Substitutions in a nanobody against a short-chain dehydrogenase

The target was a short-chain dehydrogenase family protein from Oxalobacteraceae, possibly a single domain of it. The site was a mostly helical surface, bordered by a strand and the target's amino terminus. All structures and binding effects described here were predicted by computation, and none was measured.

Target sequence: MPKTFLSIGCGPGIGLATALRFAKEGYNIILSSRKLESLRKLAEVLGQGGAHVTLMQADASKPAQILELVGRAAIHGELVLHYNAGVLHYDPLGGLQAMPIDQQSSGELSSDLQINLSSALVAIKTALPAMRQQGGGTILLTGGGLALHPSADFLTLSIGKAGLRTAAQALFQPLKKDNIHIGTVTVCQVVDTASDAPRQIAELFWDLHAQARNDWTWEHTFG

Starting nanobody sequence: EVQLLESGGGLVQPGGSLRLSCAASGRTISDFYMAWFRQAPGKERELVSEISPSGKIRYADSVKGRFTISRDNSKNTLYLQMNSLKPEDTAVYYCNAAYVDESYFRRYWGQGTLVTVSS

A model of the two together, with the target as the first chain:
Amino acid sequence: MPKTFLSIGCGPGIGLATALRFAKEGYNIILSSRKLESLRKLAEVLGQGGAHVTLMQADASKPAQILELVGRAAIHGELVLHYNAGVLHYDPLGGLQAMPIDQQSSGELSSDLQINLSSALVAIKTALPAMRQQGGGTILLTGGGLALHPSADFLTLSIGKAGLRTAAQALFQPLKKDNIHIGTVTVCQVVDTASDAPRQIAELFWDLHAQARNDWTWEHTFG
Amino acid sequence: EVQLLESGGGLVQPGGSLRLSCAASGRTISDFYMAWFRQAPGKERELVSEISPSGKIRYADSVKGRFTISRDNSKNTLYLQMNSLKPEDTAVYYCNAAYVDESYFRRYWGQGTLVTVSS
């Protein structure tokens, strides 16, 4: 089966850079986000390097769409899964907007946590049967410094990053028994998409994937 | 348990057409991701086209506009209509059925049917 890299919640920063890094190694690329239009520019960049790119629309706030996405990706080949979806809120001027808990509706809290955490668990759960049948796989989680230093202004994202870090740590040894490598890059700074940081983070994700099994780790830190 | 039997392969001239069939038995295909794969000599098996349980269809770039996947749930059969065939389409074509849910993944393969595109 061909080697396949799935990016869930792919954007122009860490998502694109990581997809480019795996494309360099001959992986077929599947890009996913809520809006197909946002992916077309990213697919052009990957295609300029000769990558085979497939676009799949999926809304990470809808767990059934994540189940379908991961299932379809597993059909395409041997899977490396990258969960990169996360919720940041912006004001009308494009600045990051603080979201104190008393200013969010119950529906917003629930939707934010679905994207930041629960749908990652759905993606992991859905990938495991296919990865076991294929004799292994890799699960990569985009973490963040908010797992280590949470913020009341970014509470649902803080909880999400802490939960993803917990998932990587807790699942590392059980999944290793099935030759499945789960790991996270804990990104401890705001990443400017125009800087070299996305490429450096992508290299850490590749390093997690490329580790010899006896040397597997579950976390790299950036910044 | 699912058994898949492909048919319709053969020798065809460039620009010609073939229709592949995949008869399924054991279970209905309506709940499966159904797909055609192909494998040319010395190459890895590659996805040609898929159709999801909900009817969403996808094609490899190399076959878009030339190939059409379809299924007939009443006959439990998957089809691939291949038009404007090129020598590069020469391969063994495999039918694939995959059942996927949050806890379970099961994949079944046919034995394949040879398509040769040659003058």

Residues were numbered sequentially along each chain, without an antibody numbering scheme. In the starting model, the binder's Tyr33, in CDR1, lay against target Arg72 and Ile75. From CDR2, Glu50 and Lys56 formed salt bridges with target Arg72 and Glu68, respectively. CDR3 reached from target Leu67 and Ile75 across to Lys125 and Gln133, while framework residues met target Met1 and His76. Each variant was built on the current lead and compared with it.

The first variant combined p.Tyr104Ser and p.Phe105Arg in CDR3 and was computed to be strongly unfavorable. Phe105 had rested on target Pro129, Ala130 and Gln133, while Tyr104 only grazed Pro129. The variant could not be placed reliably. A charged arginine probably suited this largely nonpolar patch poorly, although the two effects could not be separated.

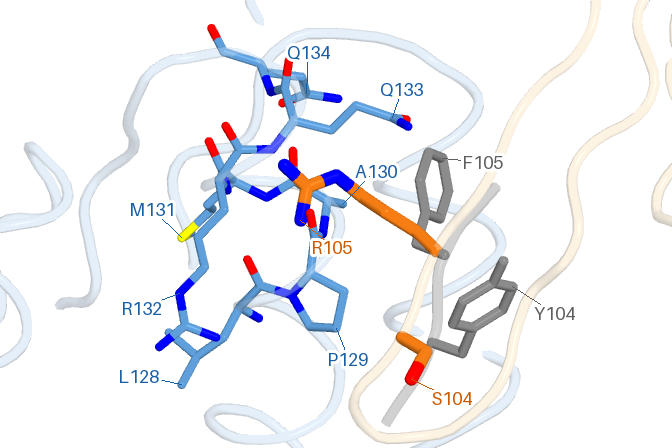
Substitutions p.Tyr104Ser and p.Phe105Arg on the earlier pose near target Pro129, Ala130 and Gln133, with old side chains gray, new ones orange and target residues blue. Each close-up shows one of several predicted models, with close polar atoms joined by dashes; the description keeps to bonds found in a majority of the models.

On its own, p.Tyr104Val ranked far lower than the starting design, and no dependable pose emerged. Tyrosine's faint contact with target Pro129 did not explain so large an effect.

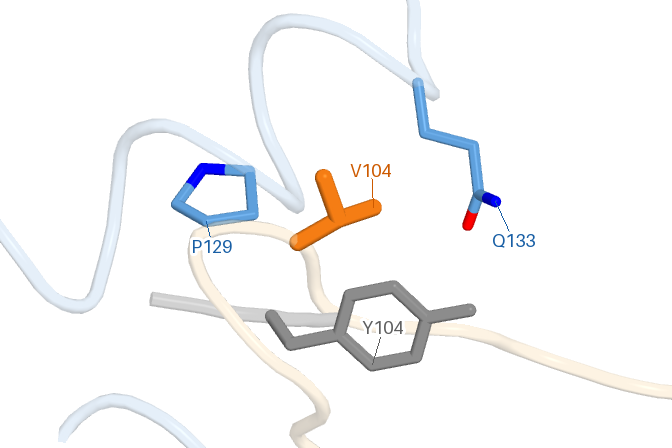
Substitution p.Tyr104Val on the earlier pose, beside target Pro129 and Gln133.

Pairing p.Tyr33Phe with p.Phe105Leu was predicted to be highly deleterious and left the binding geometry uncertain. One substitution removed a hydroxyl from the ring lying on target Arg72 and Ile75, and the other removed the aromatic ring beside target Pro129. Both side chains remained hydrophobic, suggesting that shape or polarity mattered at one or both positions.

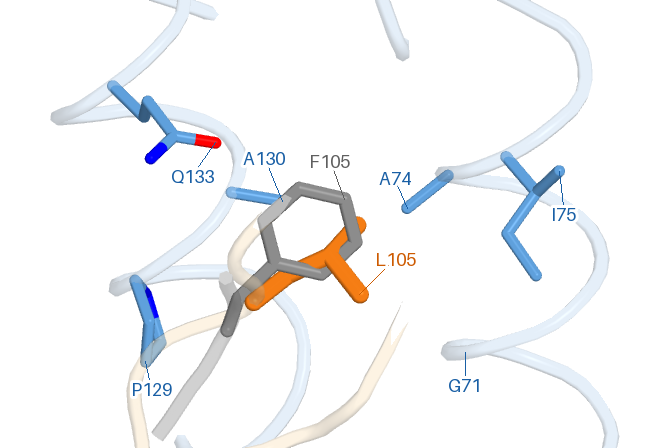
Substitution p.Phe105Leu on the earlier pose, among target Ala74, Ile75, Pro129 and Ala130.

With p.Tyr33His, the modelled interface deteriorated, and no reliable pose was found. The smaller, more polar histidine ring may have covered target Arg72 and Ile75 less well than tyrosine in this background.

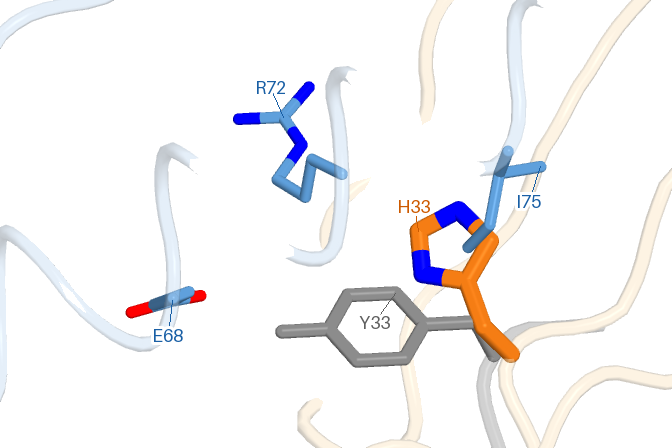
Substitution p.Tyr33His with target Glu68, Arg72 and Ile75.

The CDR3 pair p.Asp101Thr and p.Tyr104Val was computed to be favorable, and this variant became the current lead. Asp101 had brushed target Leu67 and Thr126, whereas Thr101 made no consistent contact. Val104 grazed target Pro129 much as tyrosine had. Nearby, the binder's Phe105 gained packing on target Ala74 and Ile75, while Val100 lost its contact with target Gly71. Because valine alone had fared badly, its effect appeared to depend on Thr101, perhaps because removing a charge let the loop settle differently.

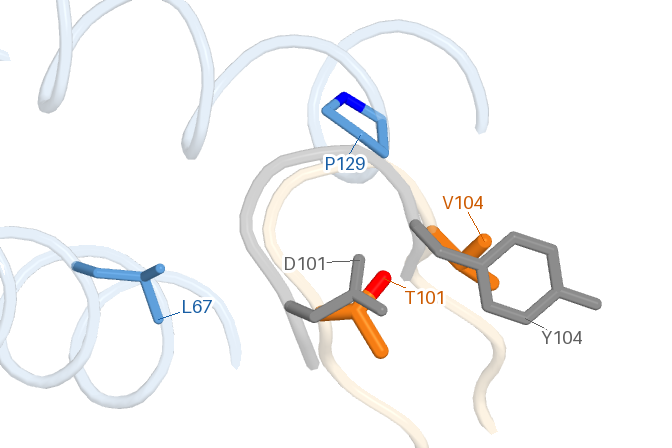
Substitutions p.Asp101Thr and p.Tyr104Val with target Leu67 and Pro129.

Next, p.Glu102Asp in CDR3 was predicted to be neutral and was not retained. Glutamate had lain against target Leu67 and formed a salt bridge with Lys125, while the shorter aspartate simply packed against Lys125. That bridge apparently added little, at least while a negative charge remained nearby.

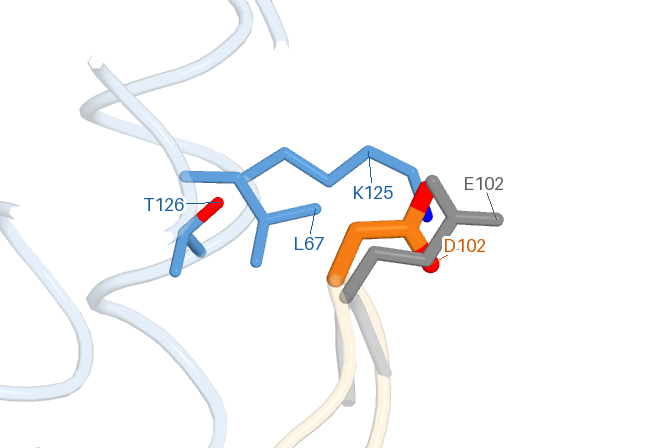
Substitution p.Glu102Asp with target Leu67, Lys125 and Thr126.

A variant carrying p.Asn96Gly and p.Val104Ile was much less likely to bind, by the model, and had no trustworthy pose. In CDR3, Asn96 had only skimmed target Ile75, and Val104 target Pro129, so the contacts offered little explanation. Glycine may have loosened the loop's base, or isoleucine may have crowded the loop.

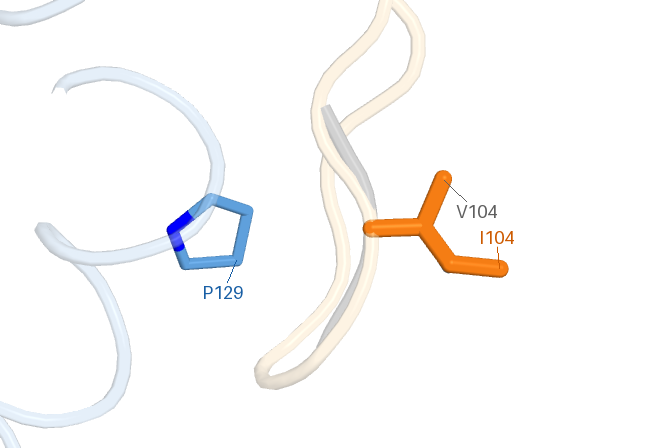
Substitution p.Val104Ile beside target Pro129.

Introducing p.Phe105Tyr made the modelled interface deteriorate sharply, leaving no reliable placement. Phenylalanine had contacted target Ala74, Ile75, Pro129 and Ala130. None of these side chains could hydrogen-bond to a hydroxyl, so burying one there was probably costly.

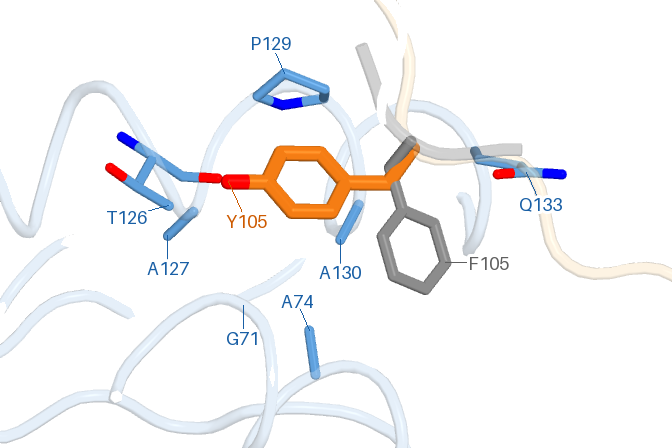
Substitution p.Phe105Tyr on the earlier pose, near target Ala74, Pro129 and Ala130.

The p.Ser103Val variant ranked lower than the current lead. Both residues made only marginal contact with target Lys125 and Pro129, which left the decline unexplained. A branched, nonpolar side chain may have suited this part of CDR3 less well.

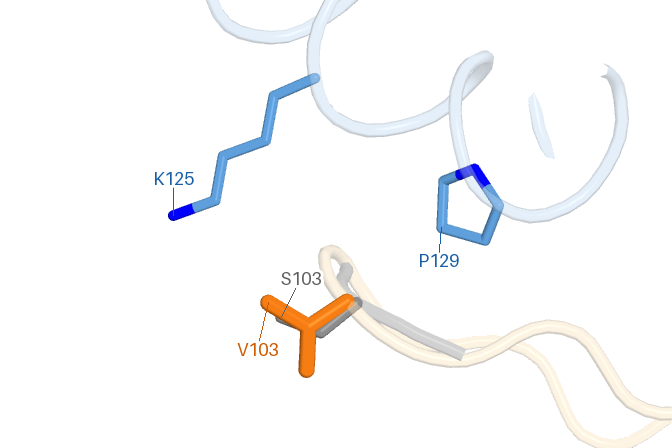
Substitution p.Ser103Val with target Lys125 and Pro129.

In CDR2, p.Arg58Tyr was predicted to be beneficial and was carried forward. Arginine had held a positive charge close to target Arg72, whereas the neutral tyrosine packed against target Thr54 and His76. The binder's Ser52 and Ser54 also gained hydrogen bonds to target Glu68, although framework Phe37 lost contact with target Ile75. Relief of charge repulsion was a plausible cause.

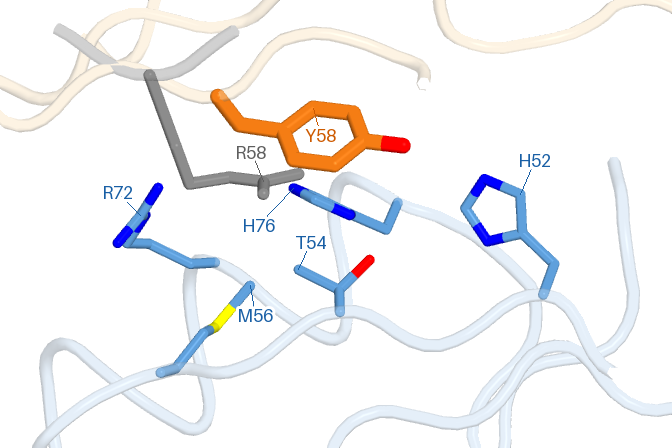
Substitution p.Arg58Tyr with target Thr54, Met56, Arg72 and His76.

At the same position, p.Tyr58Asn ranked higher still and gave the next current lead. Asparagine gave up the ring's packing and only lightly touched target Thr54, Arg72 and His76, while the binder's Ser54 added a backbone hydrogen bond to target Glu68. Aromatic packing therefore seemed dispensable here, and a smaller neutral residue may have let CDR2 seat better.

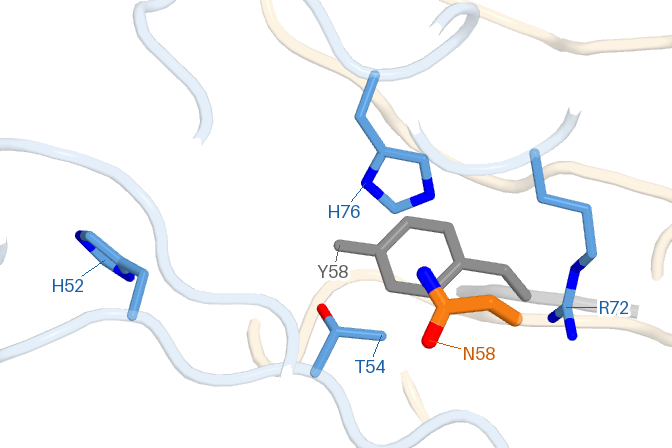
Substitution p.Tyr58Asn with target Thr54, Arg72 and His76.

Applied to this lead, p.Tyr33His was predicted to be neutral, and tyrosine stayed. Histidine kept the contacts with target Glu68, Gly71 and Arg72 but not Ile75. The binder's Pro53 gained packing on Glu68, while Phe105 lost target Gln133 and Arg107 lost its hydrogen bond to the backbone of target Ala74. The same substitution had been unfavorable earlier, so the intervening changes may have made the interface less dependent on tyrosine.

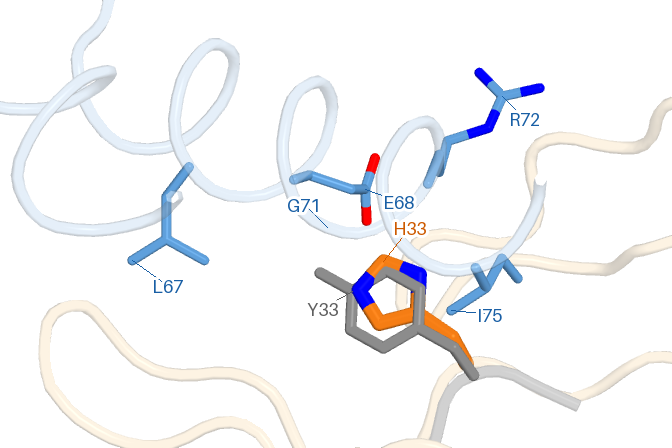
Substitution p.Tyr33His with target Glu68, Gly71, Arg72 and Ile75.

In the same background, p.Phe105Tyr was computed to be unfavorable. Tyrosine still met target Pro129, Ala130 and Gln133 but lost Ala74 and Ile75. The penalty was milder than before, yet again consistent with a hydroxyl fitting poorly among nonpolar side chains.

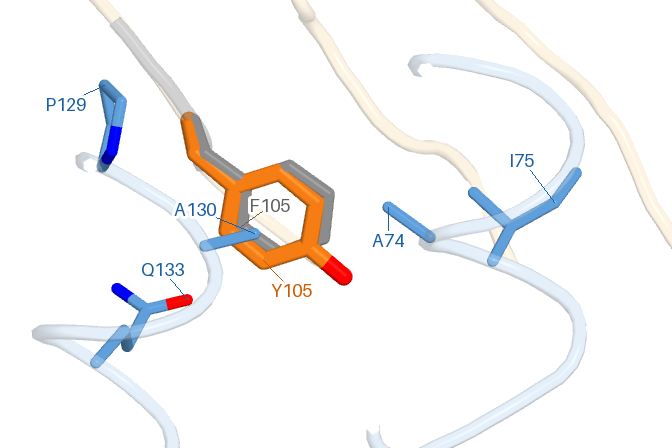
Substitution p.Phe105Tyr with target Ala74, Ile75, Pro129, Ala130 and Gln133.

Together, p.Asn96Gln and p.Val100Gln in CDR3 made the nanobody less likely to bind, by the model. Position 96 stayed marginal, now grazing target Met1 as well as Ile75. Gln100 kept valine's contact with target Gly71 and added a hydrogen bond to the backbone of target Thr126. The binder's Glu50 and Lys56 gained packing on target Ile75 and Glu68, respectively. However, Glu68 lost its packing with binder Tyr33 and Ser52 and its backbone hydrogen bond with Ser54, which may have outweighed the gains.

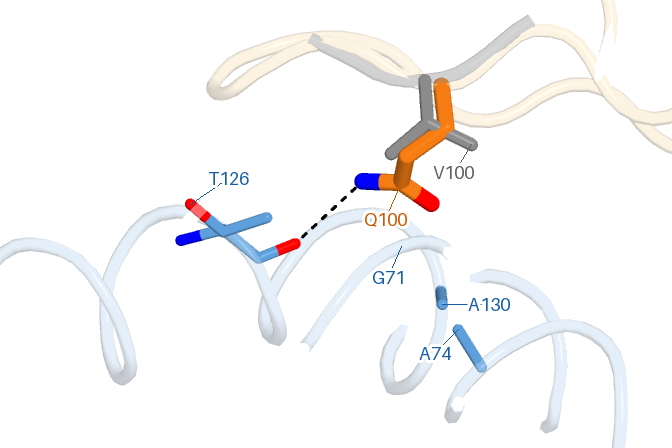
Substitution p.Val100Gln with target Gly71, Ala74, Thr126 and Ala130.

The combination of p.Tyr33Gly and p.Ser52Val was predicted to be severely deleterious, and no credible pose remained. Tyr33 had covered target Glu68, Gly71, Arg72 and Ile75. Ser52, in CDR2, had packed against Glu68 and Arg72 and hydrogen-bonded to the former. Glycine removed the ring and valine removed the serine hydroxyl, and either loss could have been responsible.

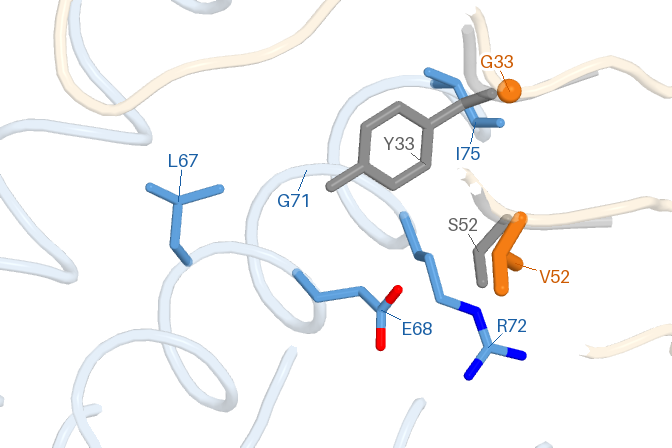
Substitutions p.Tyr33Gly and p.Ser52Val with target Glu68, Gly71, Arg72 and Ile75.

The best design overall carried p.Arg58Asn, p.Asp101Thr and p.Tyr104Val. It ranked far higher than the start, and its interface was predicted with confidence.

Final nanobody sequence: EVQLLESGGGLVQPGGSLRLSCAASGRTISDFYMAWFRQAPGKERELVSEISPSGKINYADSVKGRFTISRDNSKNTLYLQMNSLKPEDTAVYYCNAAYVTESVFRRYWGQGTLVTVSS

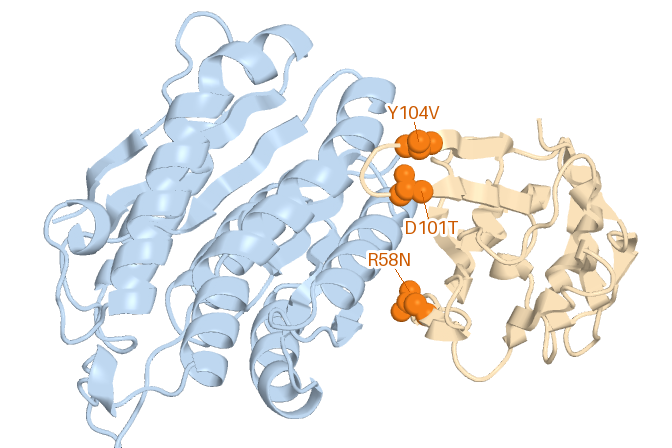
The final complex, with the target pale blue, the binder pale orange and side chains that differ from the start shown as orange spheres.

Taken together, the predictions favored a binder with two aromatic anchors. Phe105 spanned the nonpolar patch from target Ala74 and Ile75 to Pro129 and Ala130, where tyrosine was unfavorable in both backgrounds. Tyr33 covered the target helix from Glu68 to Ile75, with histidine tolerated only in the later lead. Around these anchors, the best model placed Ser52, Ser54 and Lys56 against target Glu68, Glu50 against target Arg72 and His76, and Arg107 against the backbone of target Ala74 and Ile75.

At the edges, the predictions favored a small, neutral, polar residue at binder position 58, serine over valine at 103, and Thr101 together with Val104, while either acidic residue served at 102. They disfavored a positive charge beside target Arg72, Val104 without Thr101, and changes that added contacts elsewhere while weakening those around target Glu68.